# Reading an antibody's interface with a NifU domain

The starting design is an antibody Fv whose loops lie across helices, strands and loops of its target, the NIF system FeS cluster assembly NifU N-terminal domain-containing protein. All structures and binding effects here are computed, not measured.

Target: MYSPEVLDHFQAPRNVGEIADADAIGEVGNPISGNNIKLYLKIDDERITDARFRTFGCAASIAASSKLTEIIIGQTLEDAQQIQNDTVAEALGGLPPTKMHCSAMAADGVHTAVENYRKRQGLS

Starting design: VH: QVQLVQSGAEVKKPGASVKVSCKASGYTFTDYWLNWVRQATGQGLEWMGWIDPYNGDTGYAQKFQGRVTMTRNTSISTAYMELSSLRSEDTAVYYCARTLGLGSEFSFPYWGQGTTVTVSS VL: QSVLTQPPSVSAAPGQKVTISCSGSSSNIELGEVSWYQQLPGTAPKLLIYDDDLRASGIPDRFSGSKSGTSATLGITGLQTGDEADYYCGTRDLSSGIYGVFGGGTKLTVL

A model of the two together, with the target as the first chain:
Amino acid sequence: MYSPEVLDHFQAPRNVGEIADADAIGEVGNPISGNNIKLYLKIDDERITDARFRTFGCAASIAASSKLTEIIIGQTLEDAQQIQNDTVAEALGGLPPTKMHCSAMAADGVHTAVENYRKRQGLS
Amino acid sequence: QVQLVQSGAEVKKPGASVKVSCKASGYTFTDYWLNWVRQATGQGLEWMGWIDPYNGDTGYAQKFQGRVTMTRNTSISTAYMELSSLRSEDTAVYYCARTLGLGSEFSFPYWGQGTTVTVSS
Amino acid sequence: QSVLTQPPSVSAAPGQKVTISCSGSSSNIELGEVSWYQQLPGTAPKLLIYDDDLRASGIPDRFSGSKSGTSATLGITGLQTGDEADYYCGTRDLSSGIYGVFGGGTKLTVL
């Protein structure tokens, strides 16, 4: 049984879409299994100023992605990299044990996006 | 209020094509996939395919691959399903349906009223 | 035939309980999320259950869903004459991409 916060974020997800000139993109999951997040970030002065996502998956995956964007907008990249596998699930009021991987996937999405951003900076 | 309004009934001959429209309102058209489902008289629901209105990507049931084309016009929030090389067994009611959630989530709270397509020889 | 197998028909008296089964495979019922639909004559299907066991908005709690392995079940208690309809299960089928599939349908008769 899902919390009211999960149902709200599933049925009225926030920050859905792409960012055409995104500063960072993180893609996590397996499109064949039908669970996937693609996270788009705008970054200014090491701070996330906008975040949007597209996802394939179940209600928990959608709710986790939606909640993640609310958590990370306004954070520094350093703070965003500290998001743990259960951070999103706790912010949603919990997830069933069988759906905890959706919270981990959301955390991995932002970690991947920040890592990709830093790699590009490191090459310059 | 989410609403899907489909085009009117069609009568076609074998070998022709039909194009059914589905106009969406009450939500952001590009956020949710649309699926097409048909039902012959006295028969079950048969899934035909999906379209992602954001980018136009599609996935078709193998049975219809090569005969079906799903498109959309985002400026008027309308999706289309075209079925070619019609046969008598294509006689059915064709529905568009919107997912409850984003992407490939497979649950449909919102259905069009259905479009009857009759293929008579 | 449909990849998802449902009994063609079930019947029971008003006030009784029925269950409708939906049998599939690991690539659909087990890995996917099962939804259930009611279709009254001459109308579009109506969503009852999604994500295996969650009731859609406005659906009374006498409708329930469950899943075990490759089999899903719709339960209906306190049968009413207005429940006489066709019932379909549906899910994603992940065996060859992102595909949908419906069961063959079950006609419920309330006698």

Numbering is sequential along each chain. In CDR-H3, heavy-chain Leu102 nestles among target Pro13, Val16, Phe53 and Ile62, while heavy-chain Leu100 and Glu105 meet target Phe10. Heavy-chain Trp33 rests on target Phe56, and heavy-chain Asp52 pairs with target Arg54. Light-chain Glu33 and Asp51 both form salt bridges with target Lys99.

## The hydrophobic patch and the Lys99 region

Q: How does heavy-chain Leu102Phe + Glu105Ser compare with the start?

A: It ranks worse. These CDR-H3 mutations replace the leucine in the target's hydrophobic patch and the glutamate against target Phe10. The model cannot place the mutant reliably, so crowding by the larger ring is only a guess.

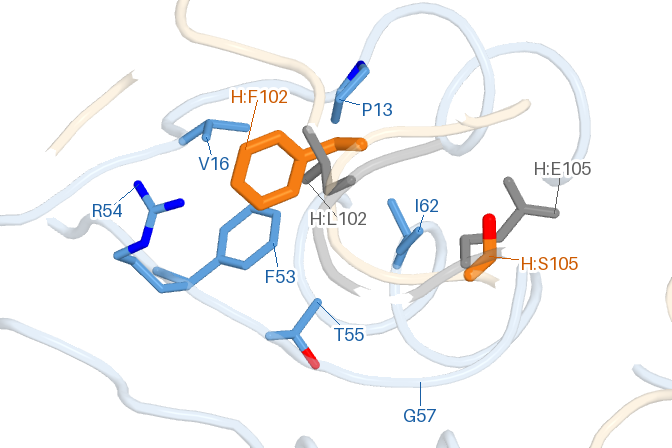
Heavy-chain Leu102Phe + Glu105Ser, with old side chains gray, new ones orange, and target residues including Pro13, Val16, Phe53 and Ile62 blue. In every panel, a dashed line is a polar contact in that particular model; the text counts only contacts that most of the models share.

Q: What happens with heavy-chain Asp31Phe + light-chain Glu33Trp?

A: The mutant is far less likely to bind, by the model. The CDR-H1 aspartate originally touches target Val16, and the CDR-L1 glutamate meets target Cys58 and Lys99. No dependable structure emerges, though losing the charge pair with the lysine plausibly contributes.

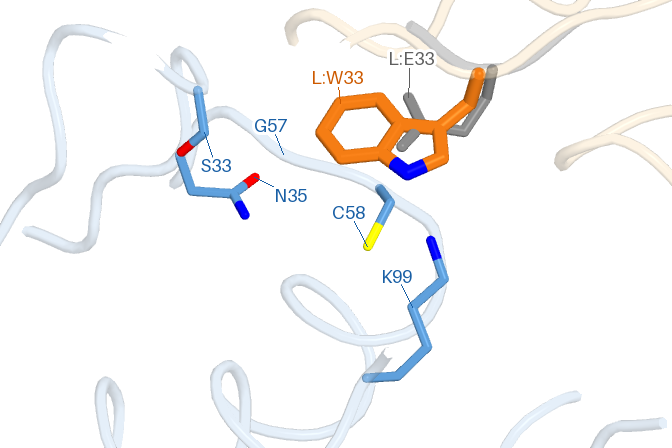
Light-chain Glu33Trp beside target Cys58 and Lys99.

Q: How does light-chain Glu33Phe + Asp51Gln fare?

A: It ranks far worse. Both acidic partners of target Lys99 are removed, including the CDR-L2 aspartate that hydrogen-bonds to target Tyr2. The new contacts are uncertain, but neither replacement can offset the lysine's charge.

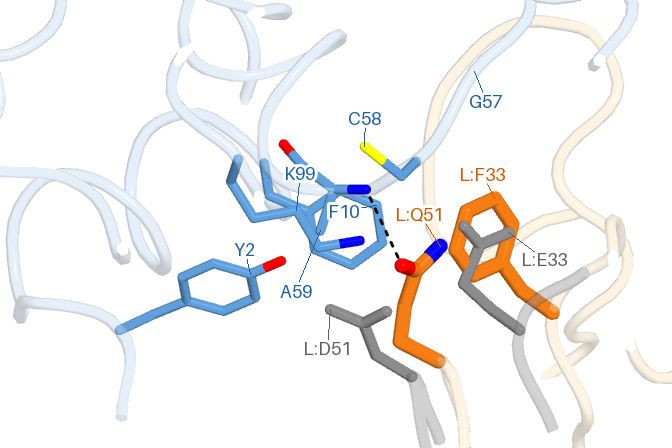
Light-chain Glu33Phe + Asp51Gln near target Tyr2, Cys58 and Lys99.

## CDR-H3 and CDR-L3 around target Phe56

Q: What comes of heavy-chain Gly103Asn + light-chain Ile98Val?

A: The ranking is about the same, so the start remains the running best. The CDR-H3 glycine only grazes target Thr55 and Phe56, whereas asparagine lies against that ring and hydrogen-bonds to the target Gly57 backbone. The CDR-L3 position trades a faint touch on target Pro31 for packing against Phe56. These added contacts bring no clear predicted benefit.

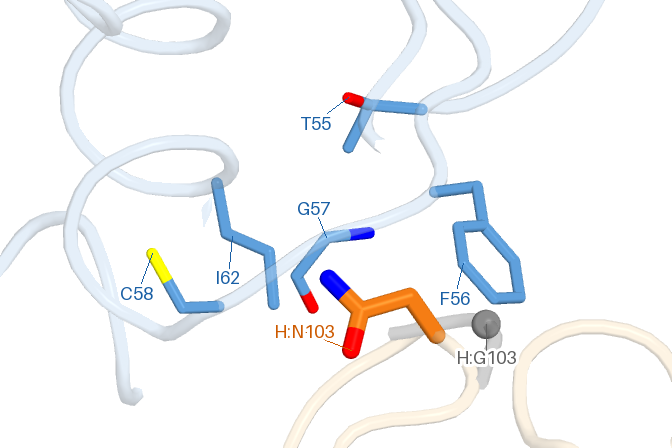
Heavy-chain Gly103Asn beside target Thr55, Phe56 and Gly57.

Q: Where does heavy-chain Ser104Tyr + light-chain Leu94Val rank?

A: Roughly level with the running best, and it is not kept. Tyrosine leans on target Phe56, which serine only brushes, and valine preserves leucine's contact with target Ser33. Light-chain Leu31 also reaches target Ile32, and light-chain Arg92 gains hydrogen bonds to target Asn35 and the Ser33 backbone.

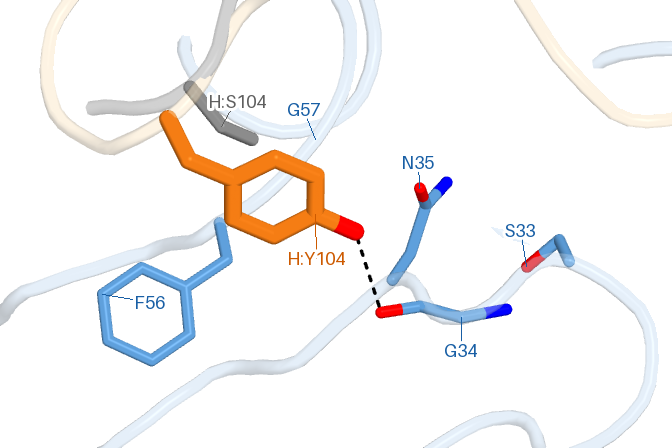
Heavy-chain Ser104Tyr near target Gly34, Phe56 and Gly57.

Q: What does heavy-chain Gly101Asp + Ser104Gly do?

A: It is computed to be strongly unfavorable. Heavy-chain Gly101 sits lightly against target Phe10 and Ile62, and the serine skims target Gly34, Phe56 and Gly57. The mutant has no trustworthy placement. A carboxylate beside hydrophobic side chains may be costly, but that mutation is not tested alone.

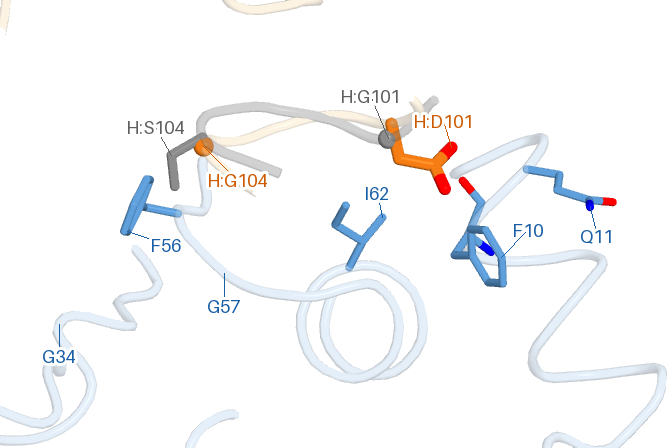
Heavy-chain Gly101Asp + Ser104Gly with target Phe10, Phe56 and Ile62.

Q: How about heavy-chain Leu100Phe + Gly103His?

A: This pair ranks worse. Phenylalanine keeps leucine's contact with target Phe10 and adds Gln11. Histidine extends along target Arg54, Thr55 and Phe56, hydrogen-bonding to the Thr55 backbone, where glycine hardly makes contact. The richer contacts do not explain the decline.

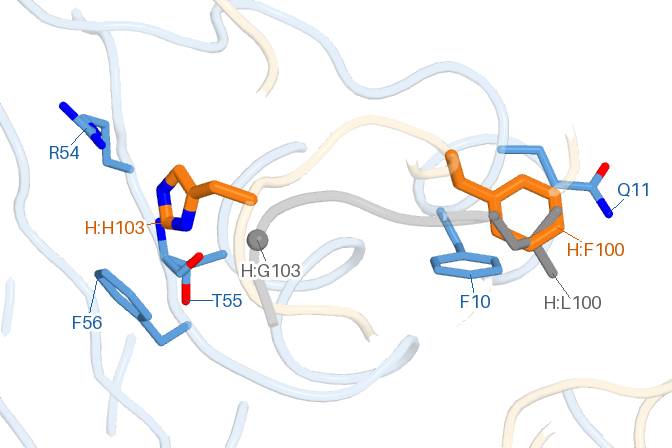
Heavy-chain Leu100Phe + Gly103His with target Phe10, Gln11, Arg54, Thr55 and Phe56.

Q: What happens with heavy-chain Ser104Gly + light-chain Leu94Val?

A: It ranks better and becomes the running best, carrying both mutations forward. Glycine, like serine, only skims target Phe56 and Gly57, and valine eases away from target Ser33. Nearby, heavy-chain Gly103 gains a backbone-to-backbone hydrogen bond with target Gly57, light-chain Arg92 bonds to target Asn35, and light-chain Ile98 meets target Phe56. Heavy-chain Glu105 leaves target Phe10. Glycine's flexibility may let CDR-H3 settle differently, although neither mutation is isolated.

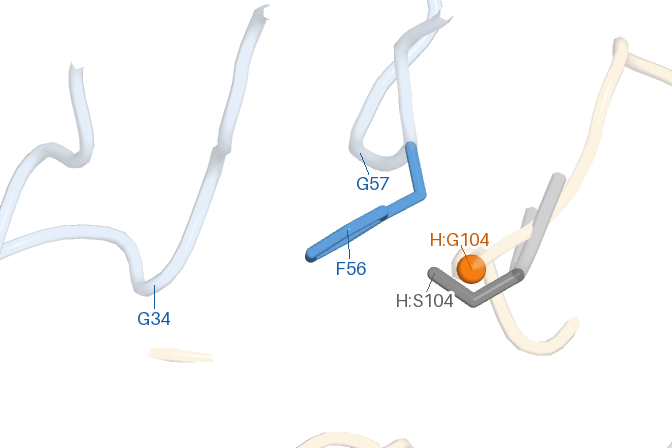
Heavy-chain Ser104Gly beside target Gly34, Phe56 and Gly57.

## Along the target from Arg54 to Ala59

Q: How does heavy-chain Glu105Tyr + light-chain Leu54Ile compare with this running best?

A: By the model, it is less likely to bind. Glutamate scarcely reaches target Gly57 and Ile62, while tyrosine covers Phe10, Gly57, Cys58 and Ala59. Isoleucine keeps the CDR-L2 contact with target Tyr2. However, heavy-chain Trp33 leaves target Phe56, heavy-chain Gly103 loses its backbone bond, and light-chain Glu33 loses its salt bridge, suggesting that the new packing displaces more useful interactions.

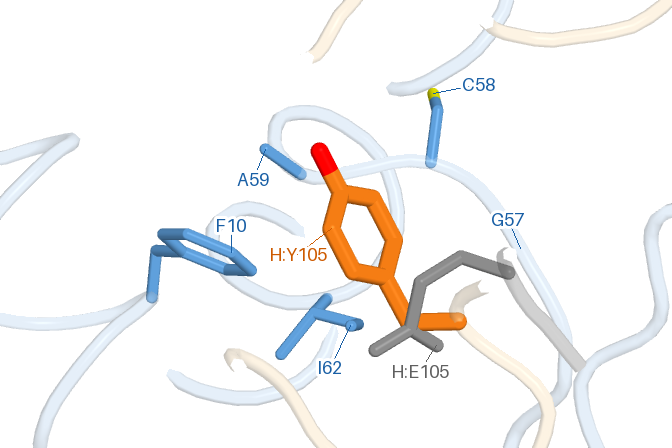
Heavy-chain Glu105Tyr near target Phe10, Gly57, Cys58 and Ala59.

Q: What does light-chain Glu33Phe do alone?

A: It is computed to be unfavorable. The ring retains contact with target Cys58 and adds Gly57, but cannot form glutamate's salt bridge with target Lys99. Heavy-chain Gly103 also loses its backbone bond. A new bond from light-chain Arg92 to the target Phe56 backbone apparently does not compensate.

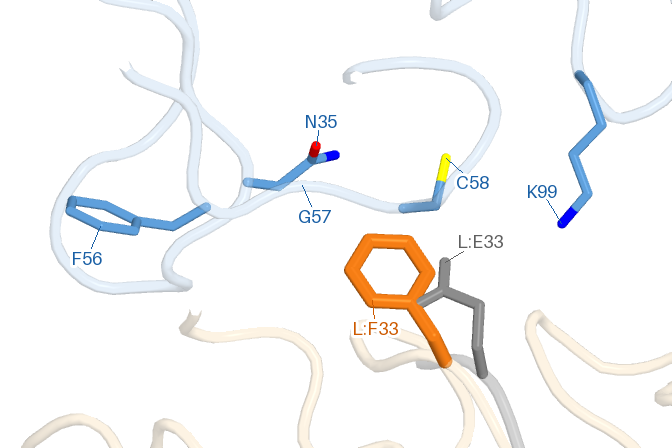
Light-chain Glu33Phe beside target Gly57, Cys58 and Lys99.

Q: Where does heavy-chain Gly103Asp rank?

A: Worse than the running best. Aspartate forms a salt bridge with target Arg54, but the backbone bond to target Gly57 disappears. Glycine can adopt backbone angles that other residues resist, which may matter more here than charge pairing.

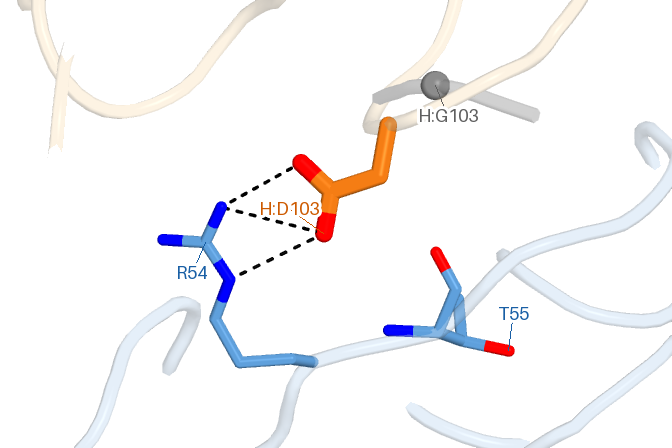
Heavy-chain Gly103Asp with target Arg54 and Thr55.

Q: What comes of heavy-chain Tyr54Ser + Glu105Arg?

A: The model finds it much less likely to bind and settles on no reliable arrangement. Serine removes the CDR-H2 ring lying against target Glu18 and Arg54, while arginine reverses a charge near target Gly57 and Ile62. Either could be responsible.

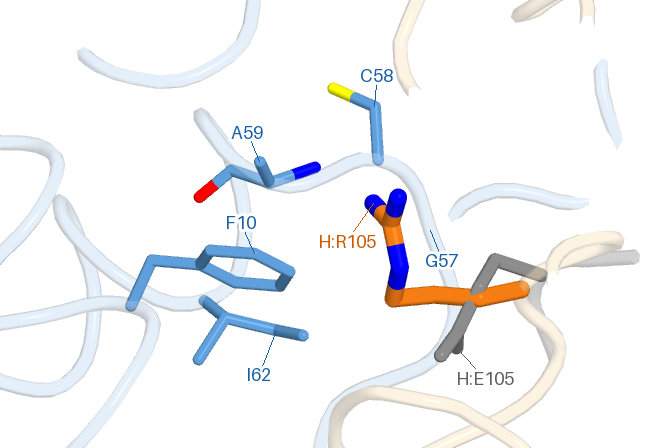
Heavy-chain Glu105Arg near target Phe10, Gly57 and Ile62.

Q: How does heavy-chain Gly103Leu fare?

A: It ranks worse. Leucine rests against target Arg54 and Thr55, and light-chain Arg92 reaches target Phe56, but the backbone bond to target Gly57 is lost. Since aspartate loses it too, loop geometry seems a likelier cause than side-chain polarity.

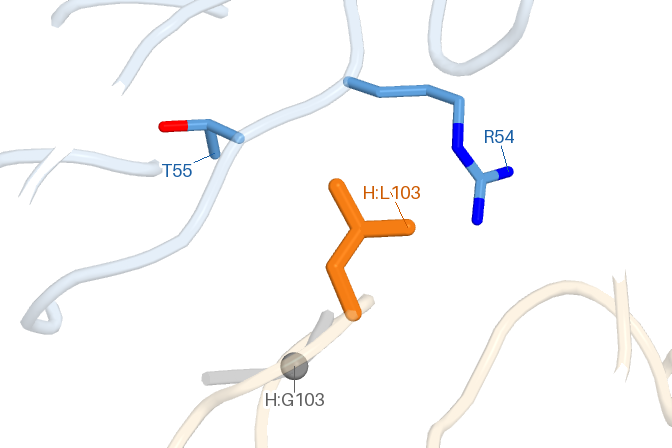
Heavy-chain Gly103Leu with target Arg54 and Thr55.

Q: What does heavy-chain Asp52Thr do?

A: It is computed to be favorable and joins the running best. This CDR-H2 position gives up its salt bridge with target Arg54, and threonine makes no lasting target contact. Instead, heavy-chain Asp31 pairs with that arginine and lies against target Val16. Removing one acid may free the arginine for a better-placed partner.

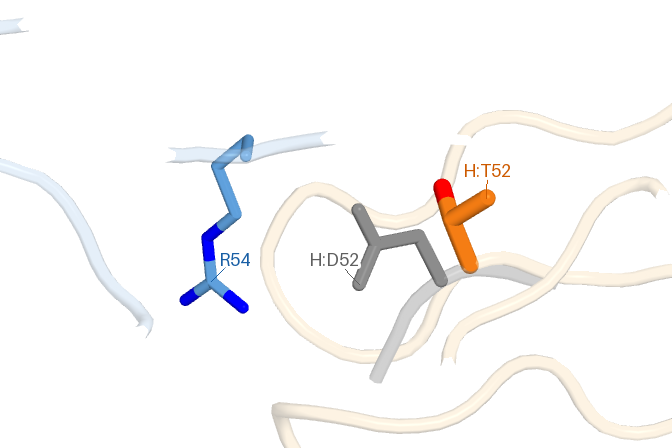
Heavy-chain Asp52Thr with target Arg54.

## CDR-L2 and target Tyr2

Q: How about light-chain Asp51Met + Arg92His?

A: It ranks far worse. Methionine contacts target Tyr2, Phe10 and Ala59 but lacks aspartate's hydrogen bond to Tyr2 and salt bridge with Lys99. In CDR-L3, histidine loses arginine's bonds to target Ser33 and Asn35. The antibody shifts, gaining other hydrogen bonds to target Tyr2 and Gln11 but losing the backbone bond to Gly57. The original polar contacts may help hold its orientation.

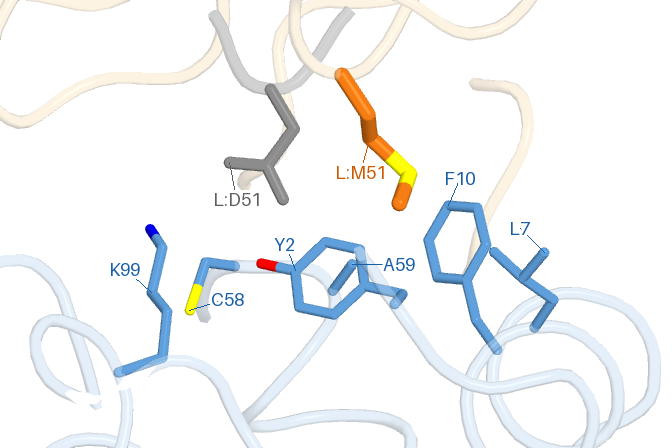
Light-chain Asp51Met among target Tyr2, Phe10, Ala59 and Lys99.

Q: What happens with heavy-chain Gly104Glu + light-chain Asp51Ser?

A: The pair is computed to be strongly unfavorable. Glutamate adds bulk and charge where glycine skims target Phe56 and Gly57, and serine replaces the acid engaging target Tyr2 and Lys99. The mutant's placement is uncertain, and the two effects cannot be separated.

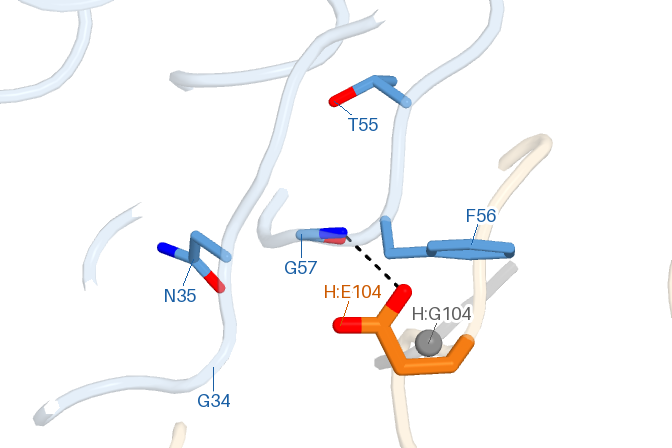
Heavy-chain Gly104Glu near target Gly34, Phe56 and Gly57.

## The whole interface

The overall best design carries heavy-chain Asp52Thr + Ser104Gly and light-chain Leu94Val. It ranks far better than the start, and its interface is predicted with moderate confidence.

Final design: VH: QVQLVQSGAEVKKPGASVKVSCKASGYTFTDYWLNWVRQATGQGLEWMGWITPYNGDTGYAQKFQGRVTMTRNTSISTAYMELSSLRSEDTAVYYCARTLGLGGEFSFPYWGQGTTVTVSS VL: QSVLTQPPSVSAAPGQKVTISCSGSSSNIELGEVSWYQQLPGTAPKLLIYDDDLRASGIPDRFSGSKSGTSATLGITGLQTGDEADYYCGTRDVSSGIYGVFGGGTKLTVL

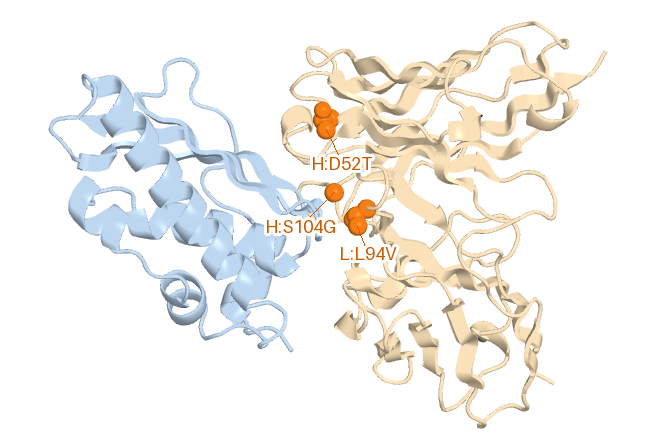
The final complex, with the target pale blue, the binder pale orange, and side chains that differ from the start as orange spheres.

The best predicted interface keeps its nonpolar contacts: heavy-chain Leu102 among target Pro13, Val16, Phe53 and Ile62, heavy-chain Leu100 and light-chain Tyr50 on target Phe10, and heavy-chain Trp33 and light-chain Ile98 on target Phe56. Heavy-chain Tyr54 lies across target Glu18 and Arg54.

Around these, the predictions favor acids at light-chain 33 and 51 for target Lys99, and light-chain Arg92 for target Ser33 and Asn35, although only the first is tested alone. They favor heavy-chain Asp31 as the partner of target Arg54, with neutral threonine at heavy-chain 52. Glycines at heavy-chain 103 and 104 appear to suit a close backbone approach to target Gly57.

The predictions argue against removing the acids beside target Lys99, or adding bulk or charge to CDR-H3 simply to gain contacts: mutants with larger side chains in that loop at best hold level.